# Shaping a nanobody to an OmpA-like domain

How do you grip a surface where aromatic rings lie among lysines and arginines? The rings favor nonpolar company, while the charged groups need water or a polar partner. That is the problem posed by this target, an OmpA-like domain-containing protein from Flavobacteriales. All the structures and binding outcomes here are computed; none is measured.

Target sequence: MHIESHTDSRGEDAYNLALSDKRAAATMAWFIDKGIAKERLSAKGYGEEQLVNECSNGVKCTEKEHLLNRRSMFIRSN

Starting nanobody: QVQLVESGGGVVQTGDSLMLSCTVSGHISSNYIMGWFRQTPRKQREFVAAIIVSNGLAIYGNSVKGRFTVSRDNAKNMVYLRMNSLKPEDTAVYFCAVFGLGYYDDEGFPEVDYWGQGTQVTVSS

Modelled complex:
């Protein structure tokens, strides 16, 4: 399983990338603690690199629209 | 706003089966984990089982692996916990939970975003 973490666009790109990477790693560690073998897991932070809407830096959006970008993704590995 | 309501708890005997249900109301993203925790008076809240909403992967605590099955009905926004071969040590308040919505504490641990009110399961010897 591949674990992704994403932020909204608010804040610096480097900060958001580091934050999302820490969150993805912590999520992976949680799954390992629950008994999933670490060989079955991978984790990566994407910061604000993969927004799901047009709420990029400098665009005015609602909190609800930003919330859609603050997400974790859990992708099956085949 | 997401709200969680558990049902299906009760008093059963050792060896019995029981199925818990959790009704989820409000808008649900496909990007989070739905699960079950349990609490006894003498122990911290214990992870029981979870299912990843987007891909259906189930995760089990070691004490329940092979006896419990978690599932989801996406059309009904429901999560189920089927508990087989129940033992007195399974006696607890069982809580439905939603987590993985993108908020974490400073230690980077996923926090539970929504808790249900809990349903009592009592297994008699």

Numbering is sequential along each chain, not an antibody scheme. Residues belong to the binder unless marked as the target's. Each trial mutates the working design, the best so far. That is initially the starting nanobody, which has no reliable predicted placement on the target.

## Trial 1: G102->W/G108->N

The change is G102->W/G108->N, and the predicted hold on the target is neither tighter nor looser. Replacing these CDR3 glycines adds a large ring and an amide, but the binder still finds no convincing position, so there are no contacts to interpret. The starting sequence stays.

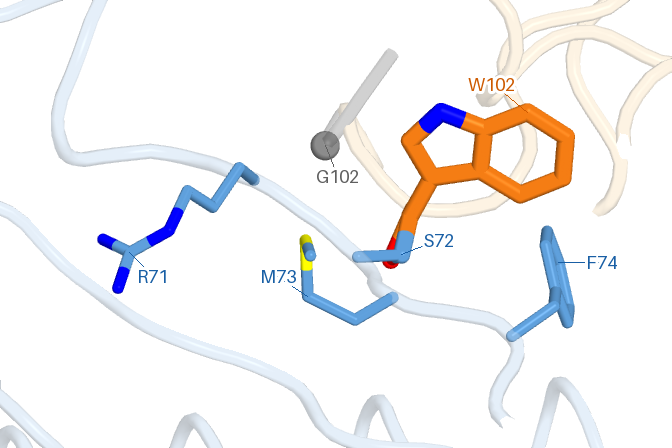
G102->W near target R71, S72, M73 and F74, with the old side chain gray, the new one orange and target residues blue. Here and below, any dashes link polar atoms that lie close in one sampled model; the text follows the consensus of the predictions, so the two can differ.

## Trial 2: L57->Q/L101->F

With L57->Q/L101->F, the binder is expected to bind more tightly. A credible pose appears, with F101 in CDR3 resting against target R71, S72 and F74, and Q57 in CDR2 grazing target M1, I36 and R40. Phenylalanine offers a broader, flatter face than leucine, which may suit the target's F74 ring, though either mutation could be responsible. Both enter the working design.

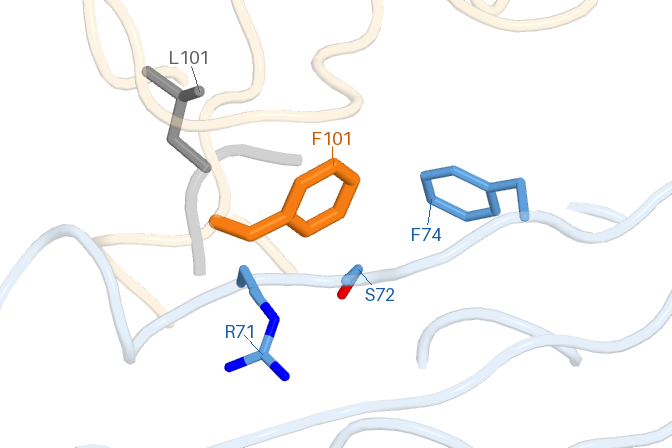
L101->F beside target R71, S72 and F74.

## Trial 3: N55->D/Y103->F

The predicted outcome of N55->D/Y103->F is a loss of binding, and the pose becomes uncertain. N55 in CDR2 had leaned on target R76 and hydrogen-bonded to it through the backbone, while Y103 in CDR3 had no consistent partner. An aspartate near arginine looks attractive and could keep a backbone bond, so the contacts do not explain the loss. The pair is dropped.

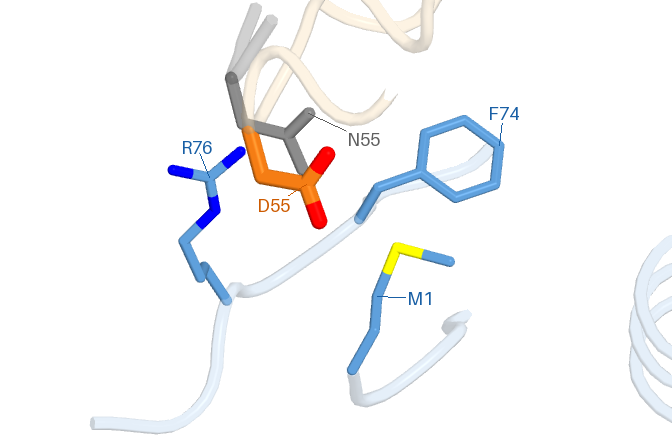
N55->D overlaid on the earlier pose, with target M1, F74 and R76.

## Trial 4: G108->Q/P110->H

For G108->Q/P110->H, the modelled hold is looser, with no dependable placement. In CDR3, G108 had brushed target helix residues K22, R23 and A26, and P110 had brushed target T27. Larger polar side chains may fit poorly here, and losing proline may also relax the loop. Neither mutation is kept.

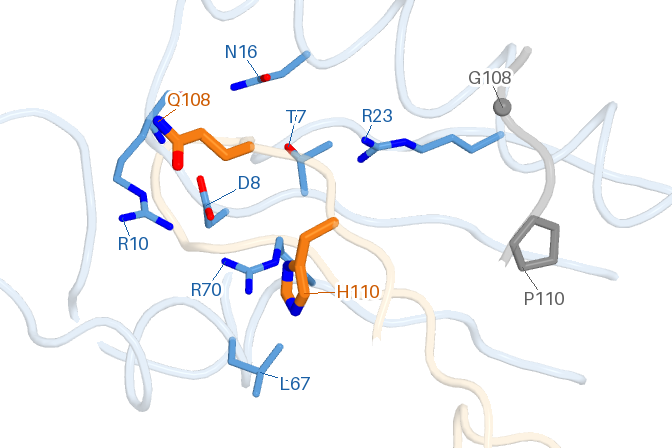
G108->Q/P110->H overlaid on the earlier pose, with target residues including R10, R23 and R70.

## Trial 5: F101->Q/G108->W

With F101->Q/G108->W, the binder is expected to bind less tightly, and its position is again unclear. Glutamine removes the ring that lay against target R71, S72 and F74, while tryptophan adds bulk where glycine skimmed the helix. Either could account for the decline. The working design stands.

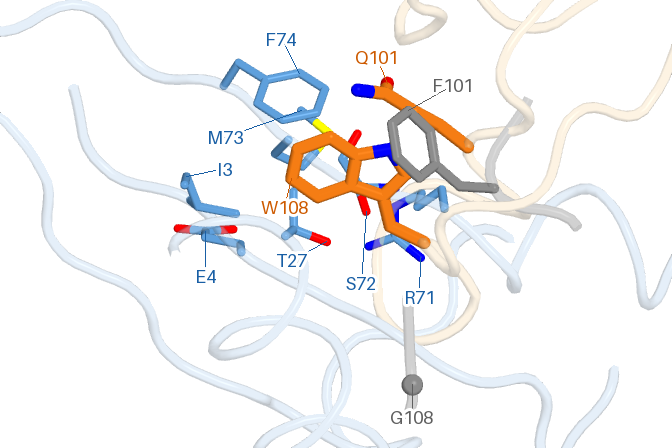
F101->Q/G108->W overlaid on the earlier pose, with target residues including T27, S72 and F74.

## Trial 6: S30->N/F101->Y

The computed outcome of S30->N/F101->Y is no real change in binding. Position 30 in CDR1 has no lasting contact either way. Y101, with its added hydroxyl, hydrogen-bonds to target R23 and the backbone of target H6, and lies against target R23, R70 and R71.

The pose moves. S54 bonds to the backbone of target F74, the G100 backbone bonds to target S72, and Y103 meets target R23. Meanwhile I59, Y104 and F109 lose their packing on target I36, R23 and A26, respectively. The gains and losses seem to cancel, and the variant is not adopted.

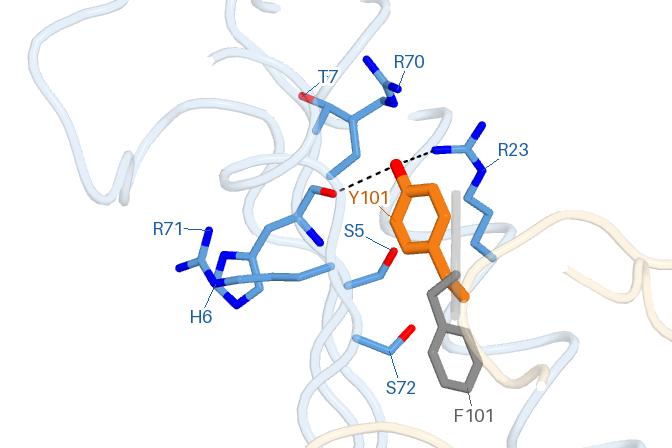
F101->Y with target residues including H6, R23, R70 and R71.

## Trial 7: G100->D/F101->Y

The change is G100->D/F101->Y, and the predicted hold is looser, without a credible pose. G100 in CDR3 had just reached target R70, next to F101 on the target's strand. Tyrosine was tolerated in trial 6, so suspicion falls on aspartate, which may crowd or restrict the loop, although the accompanying mutations differ. Both are discarded.

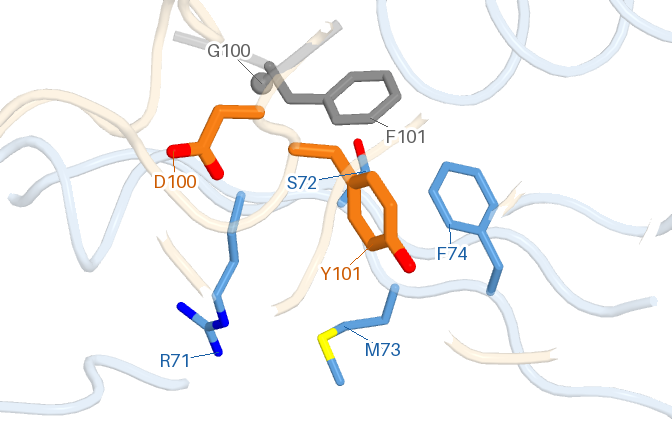
G100->D/F101->Y overlaid on the earlier pose, with target R71, S72, M73 and F74.

## Trial 8: F101->G/Y104->P

With F101->G/Y104->P, the binder is expected to bind far less tightly, and no clear pose survives. CDR3 gives up both the ring against target F74 and the ring against target R23. Glycine and proline cannot replace that surface, and both may reshape the backbone. The working design is unchanged.

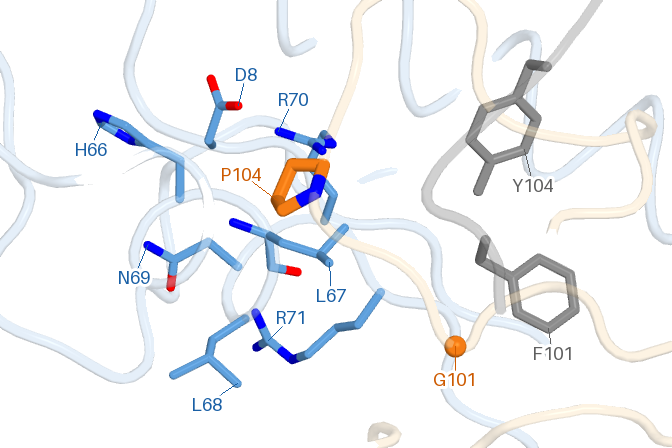
F101->G/Y104->P overlaid on the earlier pose, with target residues including L67, R70 and R71.

## Trial 9: Y103->F/G108->P/E111->A

The predicted outcome of Y103->F/G108->P/E111->A is a large gain in binding. F103 now lies against target R23, where tyrosine had no regular contact. P108 settles on target A26, which glycine only grazed, and its compact ring may also stiffen CDR3. Position 111 stays out of steady contact.

The binder shifts: S54 hydrogen-bonds to the backbone of target F74, Q57 packs against target I36, and framework Y60 forms a backbone-to-backbone bond with target K34. F101 leaves target S72 and now sits among target T27, W30, F31 and F74, a largely aromatic setting that suits its ring. Y104 and F109 release target R23 and A26. No single mutation can take the credit, and all three join the working design.

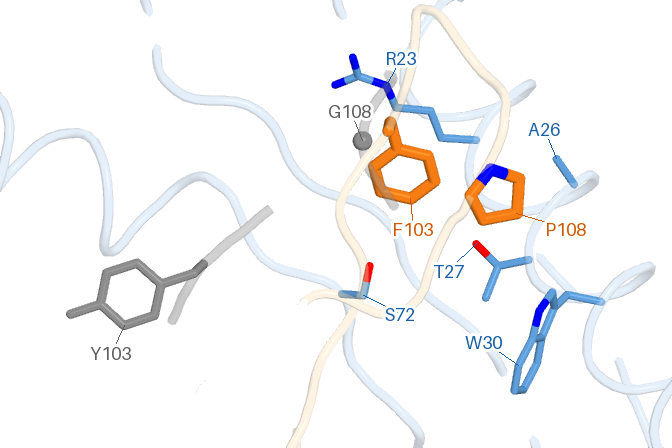
Y103->F/G108->P with the old binder overlaid on the new pose, near target R23, A26, T27, W30 and S72.

## Trial 10: I52->F/Q57->I

For I52->F/Q57->I, the modelled hold is much looser and the placement unreliable. In CDR2, I52 had fitted against target M1 and F31, and Q57 against target I36. Phenylalanine may be too large for the first spot, while isoleucine removes a polar group near target R40. The pair is set aside.

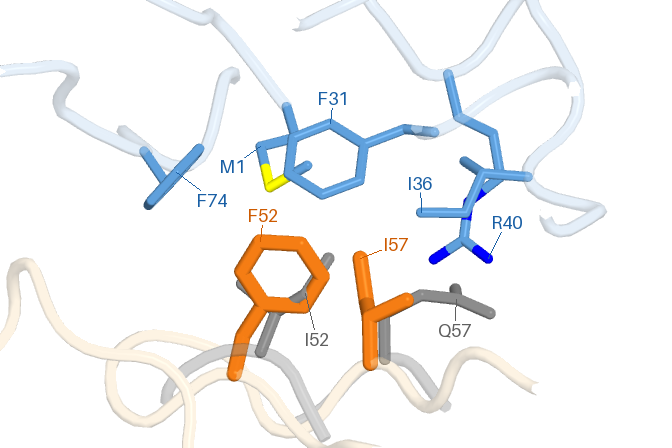
I52->F/Q57->I with target M1, F31, I36, R40 and F74.

## Trial 11: S54->W/N55->Y

With S54->W/N55->Y, the binder is expected to bind far less tightly, with no settled position. S54 had hydrogen-bonded to the backbone of target F74, and N55 had rested on target R76. Large rings remove the serine hydroxyl and probably hinder CDR2's close approach to the strand. Neither is retained.

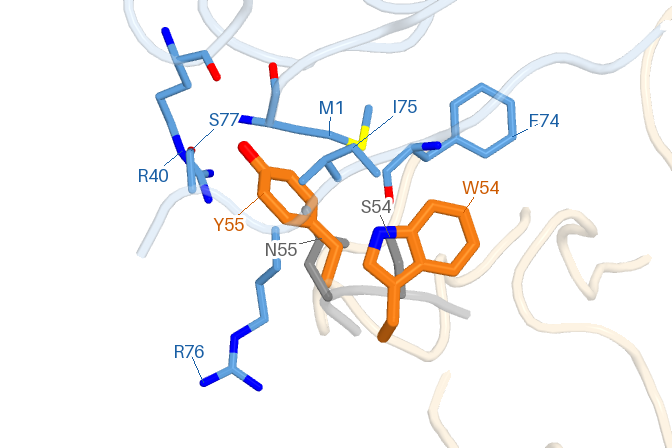
S54->W/N55->Y overlaid on the earlier pose, with target residues including M1, F74 and R76.

## Trial 12: F103->Q/D106->Y

The computed outcome of F103->Q/D106->Y is a large loss of binding, along with any trustworthy pose. F103 had covered target R23, and D106 in CDR3 had touched target K22. Glutamine lacks a broad face to lay against arginine, and tyrosine may be too bulky beside the helix. The working design stays.

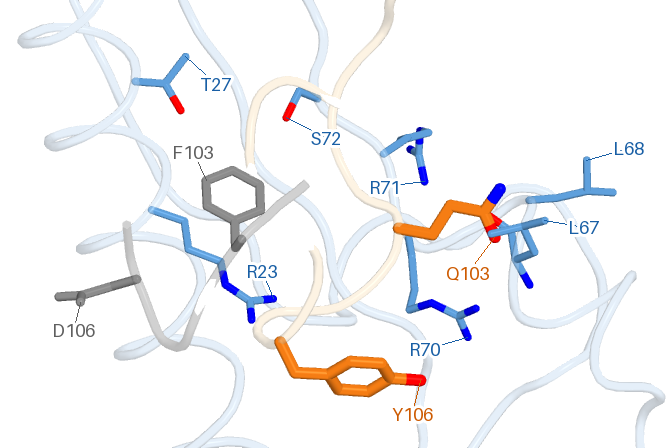
F103->Q/D106->Y overlaid on the earlier pose, with target residues including R23, T27 and R70.

## Trial 13: N31->L/F99->V

The change is N31->L/F99->V, and the predicted hold is much looser, with the pose in doubt. N31 in CDR1 had contacted target M73, and F99 in CDR3 target W30. Leucine would seem a fair partner for methionine, so contacts alone say little there. Valine may leave a gap by the tryptophan or within the binder. Both are dropped.

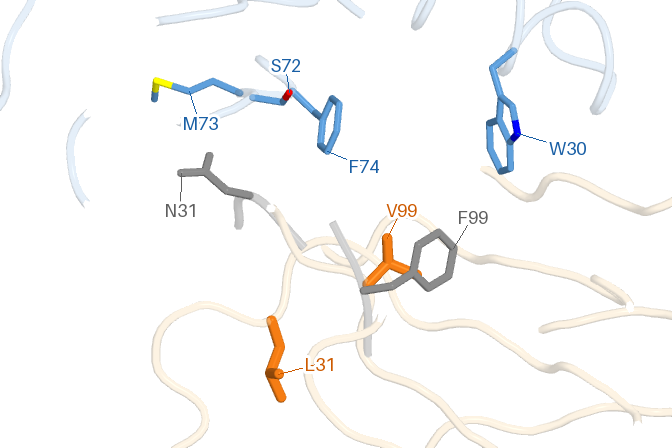
N31->L/F99->V overlaid on the earlier pose, with target W30, S72, M73 and F74.

## Trial 14: N31->Y/F101->Y

With N31->Y/F101->Y, the binder is expected to bind far less tightly and cannot be placed with confidence. Tyrosine at 31 adds bulk beside target M73. At 101, the hydroxyl that found polar partners in trial 6 may be unwelcome among target T27, W30, F31 and F74. The two effects cannot be separated, and neither mutation is kept.

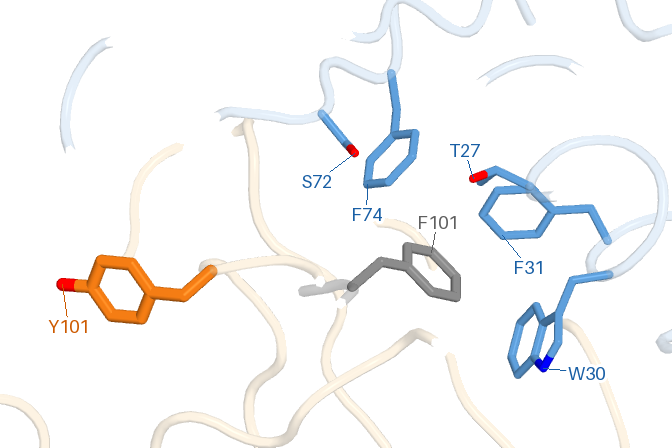
F101->Y overlaid on the earlier pose, with target T27, W30, F31, S72 and F74.

## Trial 15: I59->L/F99->Y

The predicted outcome of I59->L/F99->Y is a large loss of binding, leaving no convincing pose. I59 in CDR2 had nestled among target W30, F31, K34 and I36, with F99 also against target W30. Moving a branch point and adding a hydroxyl are modest changes, which suggests a snug fit at one or both positions. The working design remains.

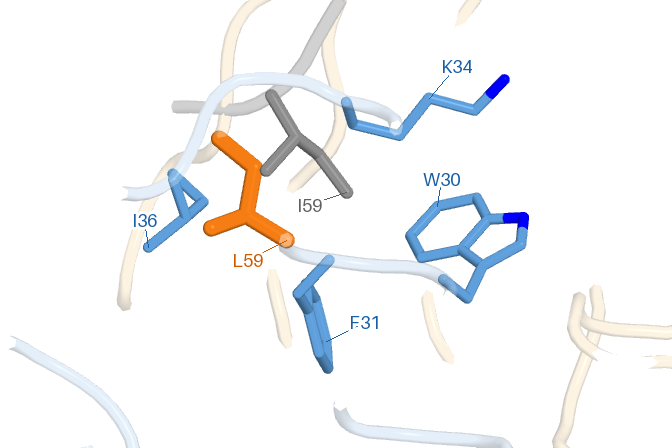
I59->L with target W30, F31, K34 and I36.

## Trial 16: N55->D/D106->P

For N55->D/D106->P, the modelled hold is tighter. D55 keeps asparagine's contact with target R76, whose charge it complements, and also reaches target M1. P106 still touches target K22, so an acid is not required there.

Nearby, D105 trades a backbone hydrogen bond to target R23 for a salt bridge and packs against target L19. P108 gains target W30 as F99 loses it. Proline may set the loop in a useful shape, but neither mutation is tested alone. Both are kept.

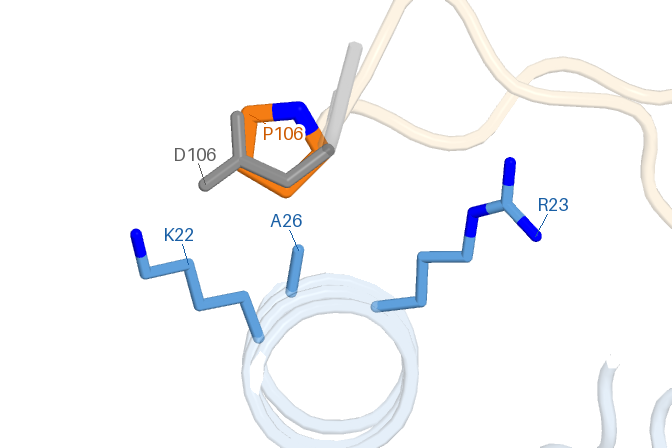
D106->P with target K22, R23 and A26.

## The resulting design

Trial 16 gives the best design overall, carrying N55->D/L57->Q/L101->F/Y103->F/D106->P/G108->P/E111->A. Its predicted binding is far better than the start's, though confidence in the interface is only moderate.

Final sequence: QVQLVESGGGVVQTGDSLMLSCTVSGHISSNYIMGWFRQTPRKQREFVAAIIVSDGQAIYGNSVKGRFTVSRDNAKNMVYLRMNSLKPEDTAVYFCAVFGFGFYDPEPFPAVDYWGQGTQVTVSS

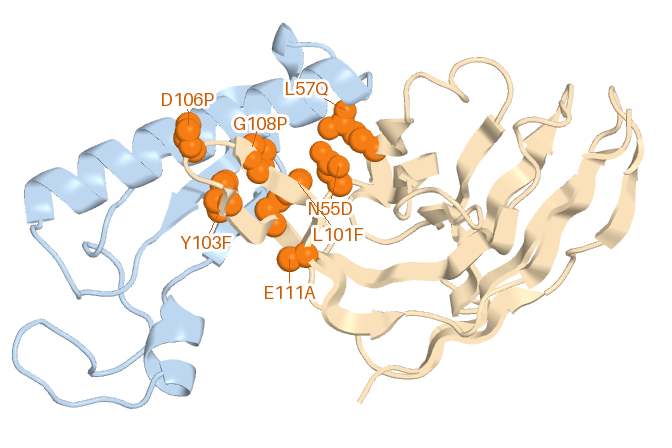
The final complex, with the target pale blue, the binder pale orange and side chains that differ from the start as orange spheres.

## What this target wants

The predictions favor a close-fitting nonpolar center over target W30, F31, I36 and F74. F101 supplies an aromatic ring, I33, I52 and I59 supply branched side chains, and framework F47 adds another ring against target W30.

Along the target's helix, they favor phenylalanine at 103 and aspartate at 105 for target R23, with compact prolines at 106, 108 and 110. Around the rim, they favor polar groups: N31 by target M73, S54 at the backbone of target F74, D55 by target R76, and Q57 hydrogen-bonded to target R40. Framework Y60 and K65 add bonds to the backbone of target K34 and D33.

The models argue against large rings at 31, 52, 54 and 55, bulk at 108, removing the ring at 101 or 103, and even conservative swaps at 59 and 99. Each warning comes from combined mutations, and context matters: N55->D and Y103->F lower predicted binding together in trial 3, yet both belong to the final design.